# Side-chain changes in an antibody Fv designed against a Rieske protein

The target is a Rieske (2Fe-2S) protein from Calditrichota, or possibly one domain of it.

Target sequence: MSAGWIKAAPARKVKERFGLGIKLNGLSIALFRHGGKVYALKNRCSHQGAPIHDGYVKEGYAVCPHHQWQFRLSDGAFINNEHIKLPTYPVREEDGIIYILLDNNRNEE

Starting Fv sequences: VH: QVQLQQSRAELARPGASVKMSCKASGYTFTLYEMQWVKQRPGQALEWIGYIDPRYDDTKNNQKFKDKATLTADKSSSTAYMQLSSLTSDDSAVYYCARGYWYFDYWGQGTTLTVSS VL: DIVLTQSPAILSVTPGDSVSLSCRASQSILPLLHWYQQRSHESPRLLITYAKDLASGIPSRFSGNGSGTDFTLNINSVETEDFGMYFCQQIYRDTATFGGGTKLEIK

In silico complex, binder last:
């Protein structure tokens, strides 16, 4: 794995039903597996802070357990307004390990 | 087209074991859990457990921990359930069904009759 | 373990009636509750996912609602093909349970 990619978790721990909450370099990140692919999002639903990994996946969206807000796994877009996005991170799965690319310059808008 | 084809009806003696099968077609076998469900005549559905064929991970209802053994063969896209130490209480229809949260496709059922 | 309690156990109706079937969970399961129909001598058929979403091919006379612990399946204007058993189901984390069922029968 090239520079910039960080070992996040064993792939076996990221299952289809369970969100996995992790911390990498001080960031709280939620991992979800959907259709065999792993996705990484900021583990906090919007401003109010519930961990998204305690929620579930519905139709390619991560669903926050407190407010039922839905964020698209592929890009973090809020279902009711695609201009509102939860931060997401590139993911690679290699040799049974999940790697995440962290980018301190990412726009959090 | 998704299809789950279960093995034929079984007749067994108390104390024996049986192994029934569920052959999947029309989808990628390793992308879904396979669930097993028991139904005695006129009674509710009872969840037995699942196998995730991607990792061979299983989970059994505690009630069936020593009764049912779940396996899968990825090369033939077939899930198996073995029931051991049979009693008359094991006489039921057994279904396989695929899914993680909800079970969208079901097999036709395998009837097991345990008789002296 | 999460227990699902369905009521009533038996519901006797005439075709054309509208009915509601109840499923109550022993603890919150969010909207992660699903409904199945089972006609006599058939495999179960998925009706409703996530408490309220119609499964593919299910007629619009079926609807569901609920969240947390209390869930309802509604059938608007029962048709003769609707008689049979109805089950609710959850699988939170990695352990599934079914409700005891409601039998919908002709009066």
């Amino acid at each position: 794995m090239s520079a910039g990619w960080i070992k996040a978790a064993p792939a076996r721990k990221v299952k289809e039903r369970f969100g996995l909450g992790i911390k990498l370099n001080g960031l709280s990140i939620a991992l979800f597996r959907h259709g065999g692919k792993v996705y990484a999002l900021k583990n906090r639903c919007s401003h109010q802070g519930a961990p998204i990994h305690d929620g579930y996946v519905k139709e390619g969206y991560a669903v926050c357990p407190h407010h039922q807000w839905q964020f698209r796994l592929s890009d973090g877009a809020f279902i009711n307004n695609e201009h509102i996005k939860l931060p997401t991170y590139p993911v690679r799965e290699e040799d049974g390990i999940i790697y995440i690319l962290l980018d301190n310059n990412r726009n959090e808008e | 087209q998704v299809q789950l084809q279960q093995s034929r009806a079984e007749l067994a003696r108390p104390g024996a074991s049986v192994k029934m099968s569920c052959k999947a077609s029309g989808y990628t076998f390793t992308l879904y859990e396979m669930q097993w469900v028991k139904q005695r005549p006129g009674q509710a559905l009872e969840w037995i457990g699942y196998i995730d064929p991607r990792y061979d991970d299983t989970k059994n209802n505690q009630k069936f921990k020593d009764k049912a053994t779940l396996t899968a063969d990825k090369s033939s896209s077939t899930a198996y359930m073995q029931l051991s130490s049979l009693t008359s209480d094991d006489s039921a229809v057994y279904y396989c069904a695929r899914g993680y949260w909800y079970f969208d496709y079901w097999g036709q059922g395998t009837t097991l009759t345990v008789s002296s | 373990d999460i227990v699902l309690t369905q009521s009533p156990a038996i519901l006797s109706v005439t075709p054309g009636d509208s009915v509601s079937l109840s499923c109550r969970a022993s603890q919150s399961i969010l909207p992660l509750l699903h409904w199945y129909q089972q006609r006599s001598h058939e495999s179960p058929r998925l009706l409703i996912t996530y408490a309220k979403d119609l499964a593919s091919g299910i007629p619009s006379r079926f609807s569901g609602n609920g969240s947390g612990t209390d869930f309802t399946l509604n059938i608007n204007s029962v048709e003769t093909e609707d008689f049979g058993m109805y089950f609710c189901q959850q699988i939170y984390r990695d352990t599934a349970t079914f409700g005891g069922g409601t039998k919908l029968e002709i009066k």

The site combines a charged stretch (Arg12, Lys15, Glu16 and Arg17) with nonpolar surface at Phe18 and Pro65 and a strand carrying Tyr56, Val57 and Lys58. Binder residues are marked VH or VL and numbered sequentially along each chain; unmarked residues are the target's. All structures and binding outcomes here are computed predictions, not measurements.

## 1. VH p.Tyr100Asp and VL p.Tyr50Trp

In the starting design, VH Tyr100 rests on Glu16 and makes a backbone hydrogen bond to Arg17. VL Tyr50 lies against Tyr56 and Lys58 and hydrogen-bonds to the Val57 backbone. With both changes introduced, predicted affinity falls sharply. The mutant cannot be placed reliably on the target. Aspartate may repel Glu16, or tryptophan may fit the strand poorly.

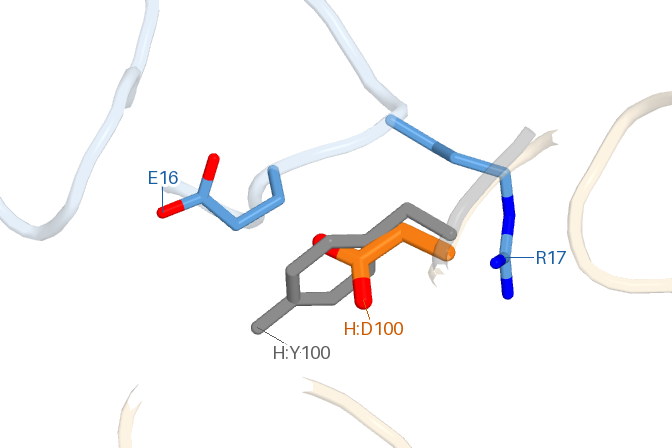
VH p.Tyr100Asp overlaid on the earlier pose near Glu16 and Arg17, with the old side chain gray, the new one orange and target residues blue. Each close-up shows one of several predicted models, with close polar atoms joined by dashes; the text counts only contacts that most of the models share.

## 2. VH p.Tyr100Asn

The same CDR-H3 tyrosine, beside Glu16 and Arg17, becomes asparagine. The predicted effect on binding is an improvement, and the change is carried forward. VH Asn100 keeps the Glu16 contact without the backbone bond. VH Tyr55 gains Ala11, and VL Arg93 trades its Phe18 contact for a salt bridge with Asp54. A smaller neutral residue may let the surrounding loops settle better.

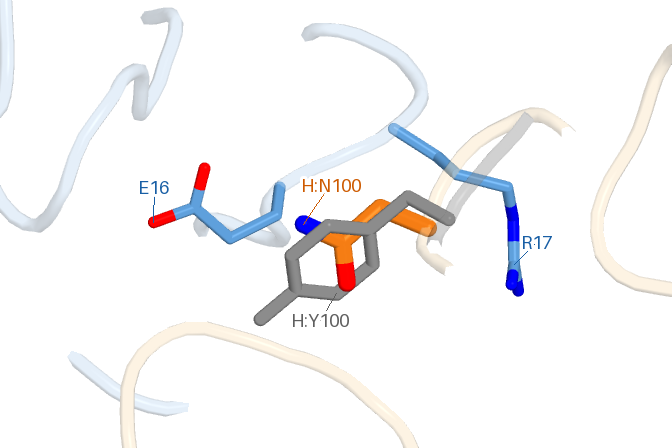
VH p.Tyr100Asn with Glu16 and Arg17.

## 3. VH p.Tyr55Leu

VH Tyr55, in CDR-H2, contacts Ala11 and Arg12 and hydrogen-bonds to Glu93. Modelled binding of the leucine mutant shows a loss relative to the best design so far. Leucine touches Arg12 and Lys15, with a backbone bond to the former, while VH Arg54 pairs with Glu93. These contacts apparently cannot replace those of the ring and hydroxyl.

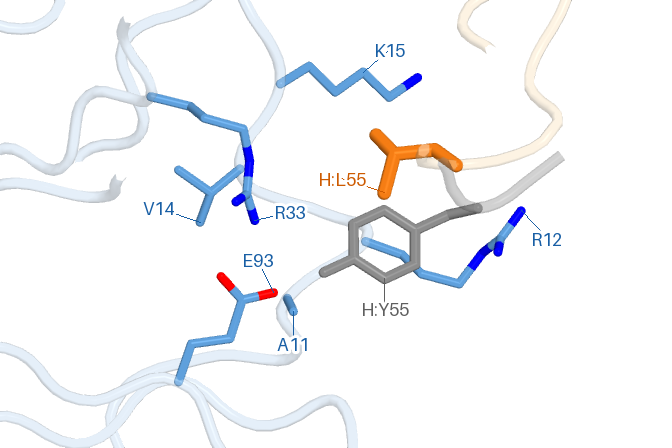
VH p.Tyr55Leu among Ala11, Arg12, Lys15 and Glu93.

## 4. VH p.Asn100Arg

VH Asn100 sits against Glu16. With arginine introduced, computed affinity drops steeply. No dependable binding arrangement emerges. Although arginine could in principle pair with glutamate, its length probably outweighs any attraction here.

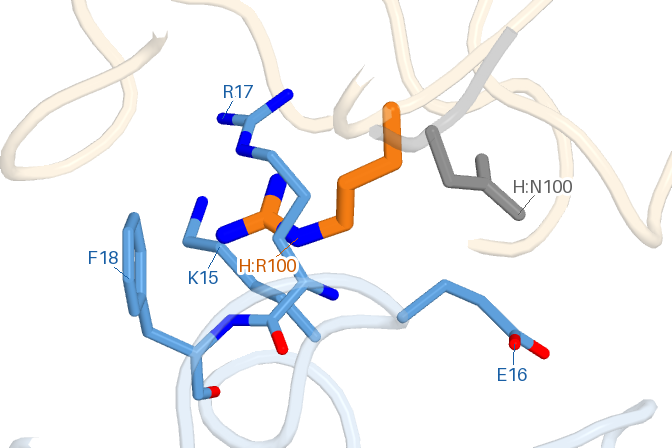
VH p.Asn100Arg overlaid on the earlier pose near Lys15, Glu16, Arg17 and Phe18.

## 5. VH p.Leu31Trp and VL p.Leu32Ile

VH Leu31, in CDR-H1, grazes Glu16, Gly35 and Gly36, while VL Leu32, in CDR-L1, rests on Phe18 and Tyr56. The expected effect on binding is a severe impairment. The mutant's placement is too uncertain to assign contacts. Either tryptophan's bulk or isoleucine's branching near the backbone could be responsible.

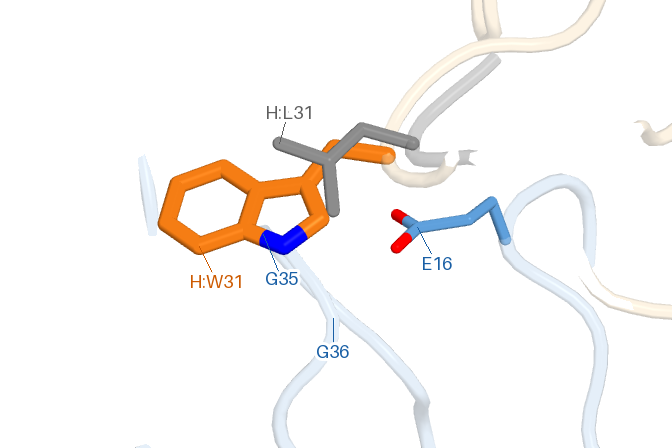
VH p.Leu31Trp with Glu16, Gly35 and Gly36.

## 6. VL p.Leu32Met and VL p.Tyr50Ser

VL Leu32 contacts Phe18 and Tyr56; VL Tyr50, in CDR-L2, covers Tyr56 and Lys58 and bonds to the Val57 backbone. For this mutant, predicted binding is weaker than for the best design so far. Methionine retains only Tyr56, and serine makes no lasting contact. Uncovering the strand is a plausible cause, though the changes are not separated.

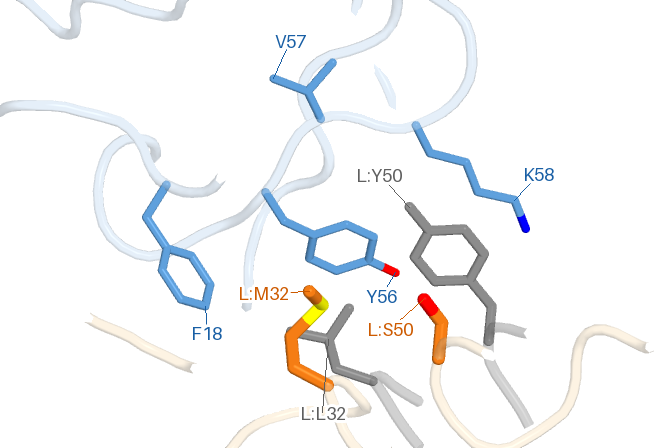
VL p.Leu32Met and VL p.Tyr50Ser with Phe18, Tyr56, Val57 and Lys58.

## 7. VH p.Leu31Ala and VL p.Leu30Val

VH Leu31 skims Glu16, Gly35 and Gly36, and VL Leu30 lies on Tyr56 and Pro65. With both side chains shortened, modelled affinity falls. Alanine only brushes Glu16, while valine keeps both partners. Arg17 gains contacts with VH Glu33, VH Gln35 and VL Thr95 but loses VL Ile91. These contacts do not clearly explain the decline.

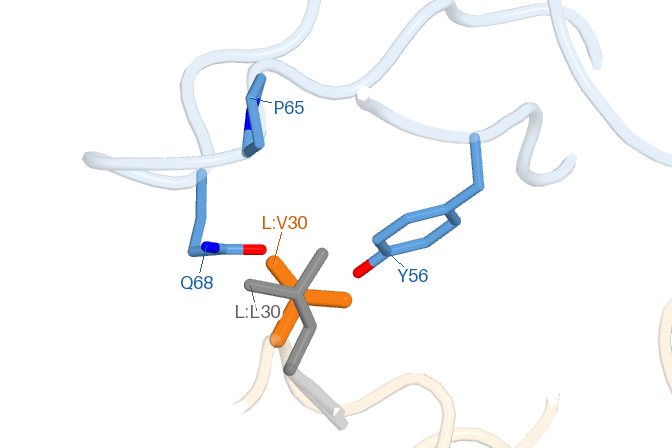
VL p.Leu30Val near Tyr56, Pro65 and Gln68.

## 8. VH p.Leu31Phe and VL p.Leu30Val

The lightly engaged VH Leu31 becomes aromatic, while VL Leu30, on Tyr56 and Pro65, again becomes valine. The prediction is impaired binding. Phenylalanine settles on Gly35 and Gly36, but valine disengages, VL Pro31 moves from Tyr56 to Gln68, and VL Arg93 loses its Asp54 salt bridge. Valine, shared with the preceding mutant, is a suspect but is never tested alone.

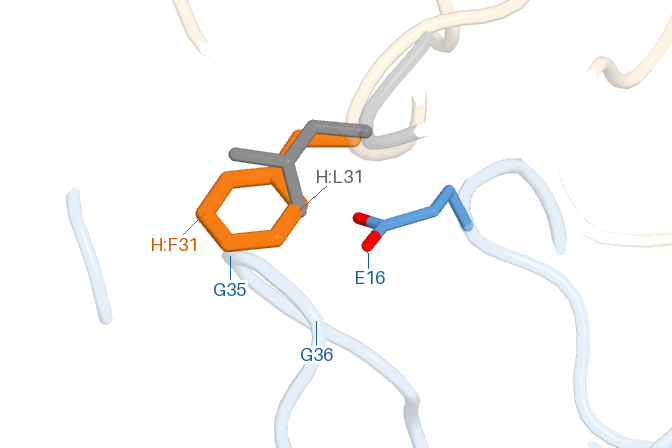
VH p.Leu31Phe with Glu16, Gly35 and Gly36.

## 9. VL p.Pro31Leu and VL p.Tyr92Trp

VL Pro31 touches Tyr56, and VL Tyr92, in CDR-L3, touches Phe18. Computed binding for this mutant shows a loss against the best design so far. Leucine only grazes Gln68, tryptophan finds no stable partner, and VL Tyr50 loses its bond to Val57. The larger residues may fit this aromatic patch less well, and proline may help shape its loop.

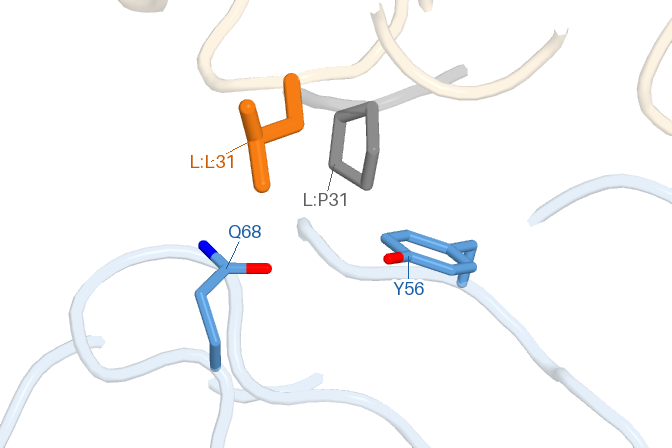
VL p.Pro31Leu with Tyr56 and Gln68.

## 10. VL p.Leu32Phe

VL Leu32 lies against Phe18 and Tyr56. With phenylalanine introduced alone, predicted affinity falls a long way. No reliable complex is obtained. The space beside the target's rings probably suits leucine's size and shape, a reading consistent with the isoleucine and methionine mutants.

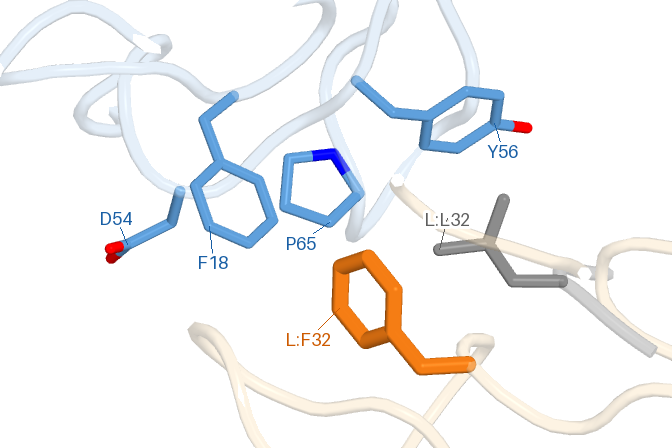
VL p.Leu32Phe among Phe18, Asp54, Tyr56 and Pro65.

## 11. VH p.Gln35Trp and VL p.Lys52Thr

Neither VH Gln35, in CDR-H1, nor VL Lys52, in CDR-L2, contacts the target consistently. The expected effect is improved binding, and both changes are carried forward. Tryptophan lies against Arg17, whereas threonine makes no regular contact. VH Glu33 also presses on Arg17 as VL Ile91 withdraws, VH Arg54 bonds to the Gly36 backbone, and VL Arg93 regains Phe18. An indole suits arginine's flat cationic group, but this pair alone cannot assign the credit.

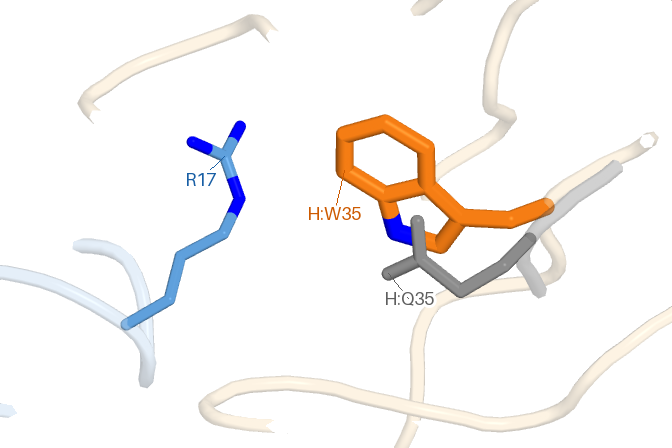
VH p.Gln35Trp with Arg17.

## 12. VH p.Asn100Tyr

VH Asn100, still against Glu16, reverts to tyrosine. Modelled binding of this mutant shows a large loss relative to the best design so far. Tyrosine touches both Glu16 and Arg17, but neighboring VH Trp101 loses its packing against Glu16, Phe18 and Val57. Bulk here seems to disturb the loop, as the arginine mutant also suggests.

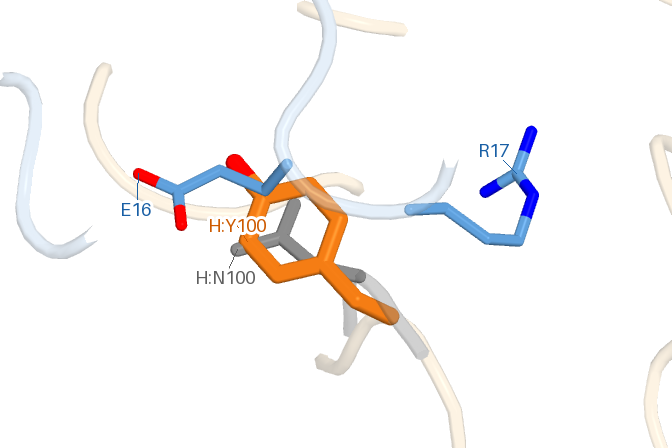
VH p.Asn100Tyr with Glu16 and Arg17.

## 13. VH p.Tyr55Glu

VH Tyr55 now rests on Ala11 and Arg12 and hydrogen-bonds to Arg33 and Glu93. With glutamate introduced, computed affinity drops sharply. The new residue keeps Arg12 but puts negative charge near Glu93, and VH Arg54 loses its Gly36 bond. Repulsion probably compounds the cost of removing the tyrosine, already seen with leucine.

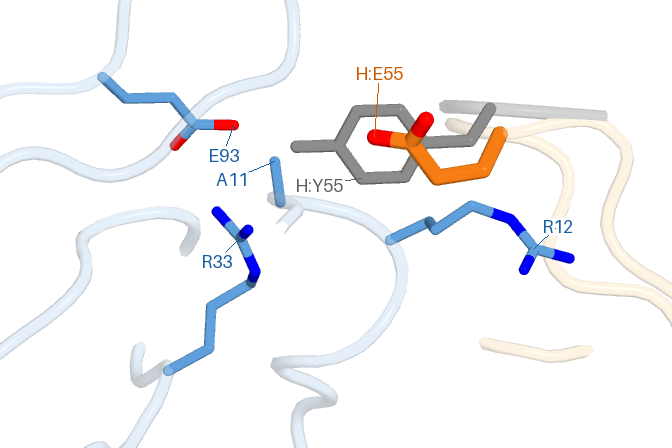
VH p.Tyr55Glu among Ala11, Arg12, Arg33 and Glu93.

## 14. VH p.Trp35Gln

VH Trp35, which lies on Arg17, reverts to glutamine while VL Thr52 stays. The predicted effect on binding is an impairment. Glutamine scarcely reaches Arg17, and packing is lost between VH Trp101 and Glu16 and between VL Arg93 and Phe18. This isolates a contribution from the tryptophan; any benefit from VL Thr52 remains unknown.

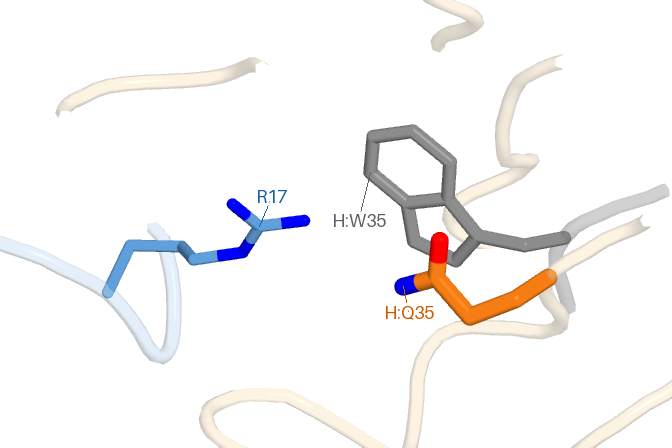
VH p.Trp35Gln with Arg17.

## 15. VH p.Trp101Leu and VL p.Ile91Leu

VH Trp101, in CDR-H3, spans Glu16, Arg17, Phe18, Tyr56 and Val57 and bonds to the Glu16 backbone. VL Ile91, in CDR-L3, only brushes Arg17. Predicted binding for this mutant shows a gain over the best design so far, and both changes are kept.

VH Leu101 touches just Glu16 and Arg17, VL Leu91 closes on Arg17, and VL Leu30 regains Tyr56. Arg17 loses packing with VH Glu33 and VH Trp35 and a hydrogen bond with VH Tyr50, while VL Asp53 approaches the like-charged Glu59. The leucines may fit Arg17 better, but the contacts do not fully explain the gain, and neither change is isolated.

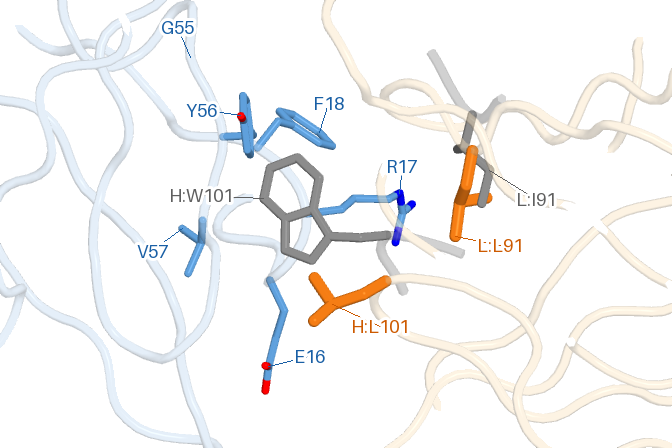
VH p.Trp101Leu and VL p.Ile91Leu with Glu16, Arg17, Phe18, Tyr56 and Val57.

## The resulting design and what the target favors

The best design overall carries VH p.Gln35Trp, VH p.Tyr100Asn, VH p.Trp101Leu, VL p.Lys52Thr and VL p.Ile91Leu. It is predicted to bind far better than the starting Fv, with a confidently modelled interface.

Final sequences: VH: QVQLQQSRAELARPGASVKMSCKASGYTFTLYEMWWVKQRPGQALEWIGYIDPRYDDTKNNQKFKDKATLTADKSSSTAYMQLSSLTSDDSAVYYCARGNLYFDYWGQGTTLTVSS VL: DIVLTQSPAILSVTPGDSVSLSCRASQSILPLLHWYQQRSHESPRLLITYATDLASGIPSRFSGNGSGTDFTLNINSVETEDFGMYFCQQLYRDTATFGGGTKLEIK

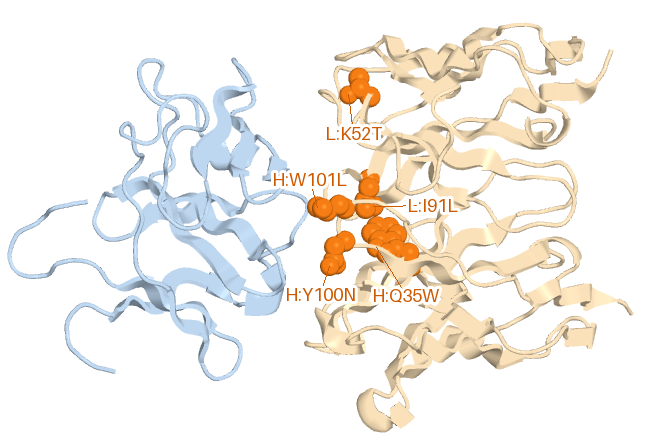
The whole final complex, with the target pale blue, the binder pale orange and side chains that differ from the start as orange spheres.

Around Glu16 and Arg17, the predictions favor a compact, neutral residue at VH 100 and leucines together at VH 101 and VL 91. Tryptophan is preferred to glutamine at VH 35, although that comparison precedes the leucine pair, which removes its Arg17 contact. Acidic VH Glu33, VH Asp52, VH Asp57 and VL Asp94 form salt bridges with Lys15 or Arg17, while VL Asp53 pairs with Lys58 and VL Arg93 with Asp54; none of these positions is varied.

On the flanks, the predictions favor tyrosine at VH 55, for both packing and hydrogen bonding, and leucine at VL 32. They also support keeping VL Leu30, VL Pro31 and VL Tyr50 around Tyr56, though only through paired changes. They disfavor bulky or charged residues at VH 100, leucine or glutamate at VH 55, and phenylalanine at VL 32. At this site, fit appears to matter more than side-chain size or breadth of contact.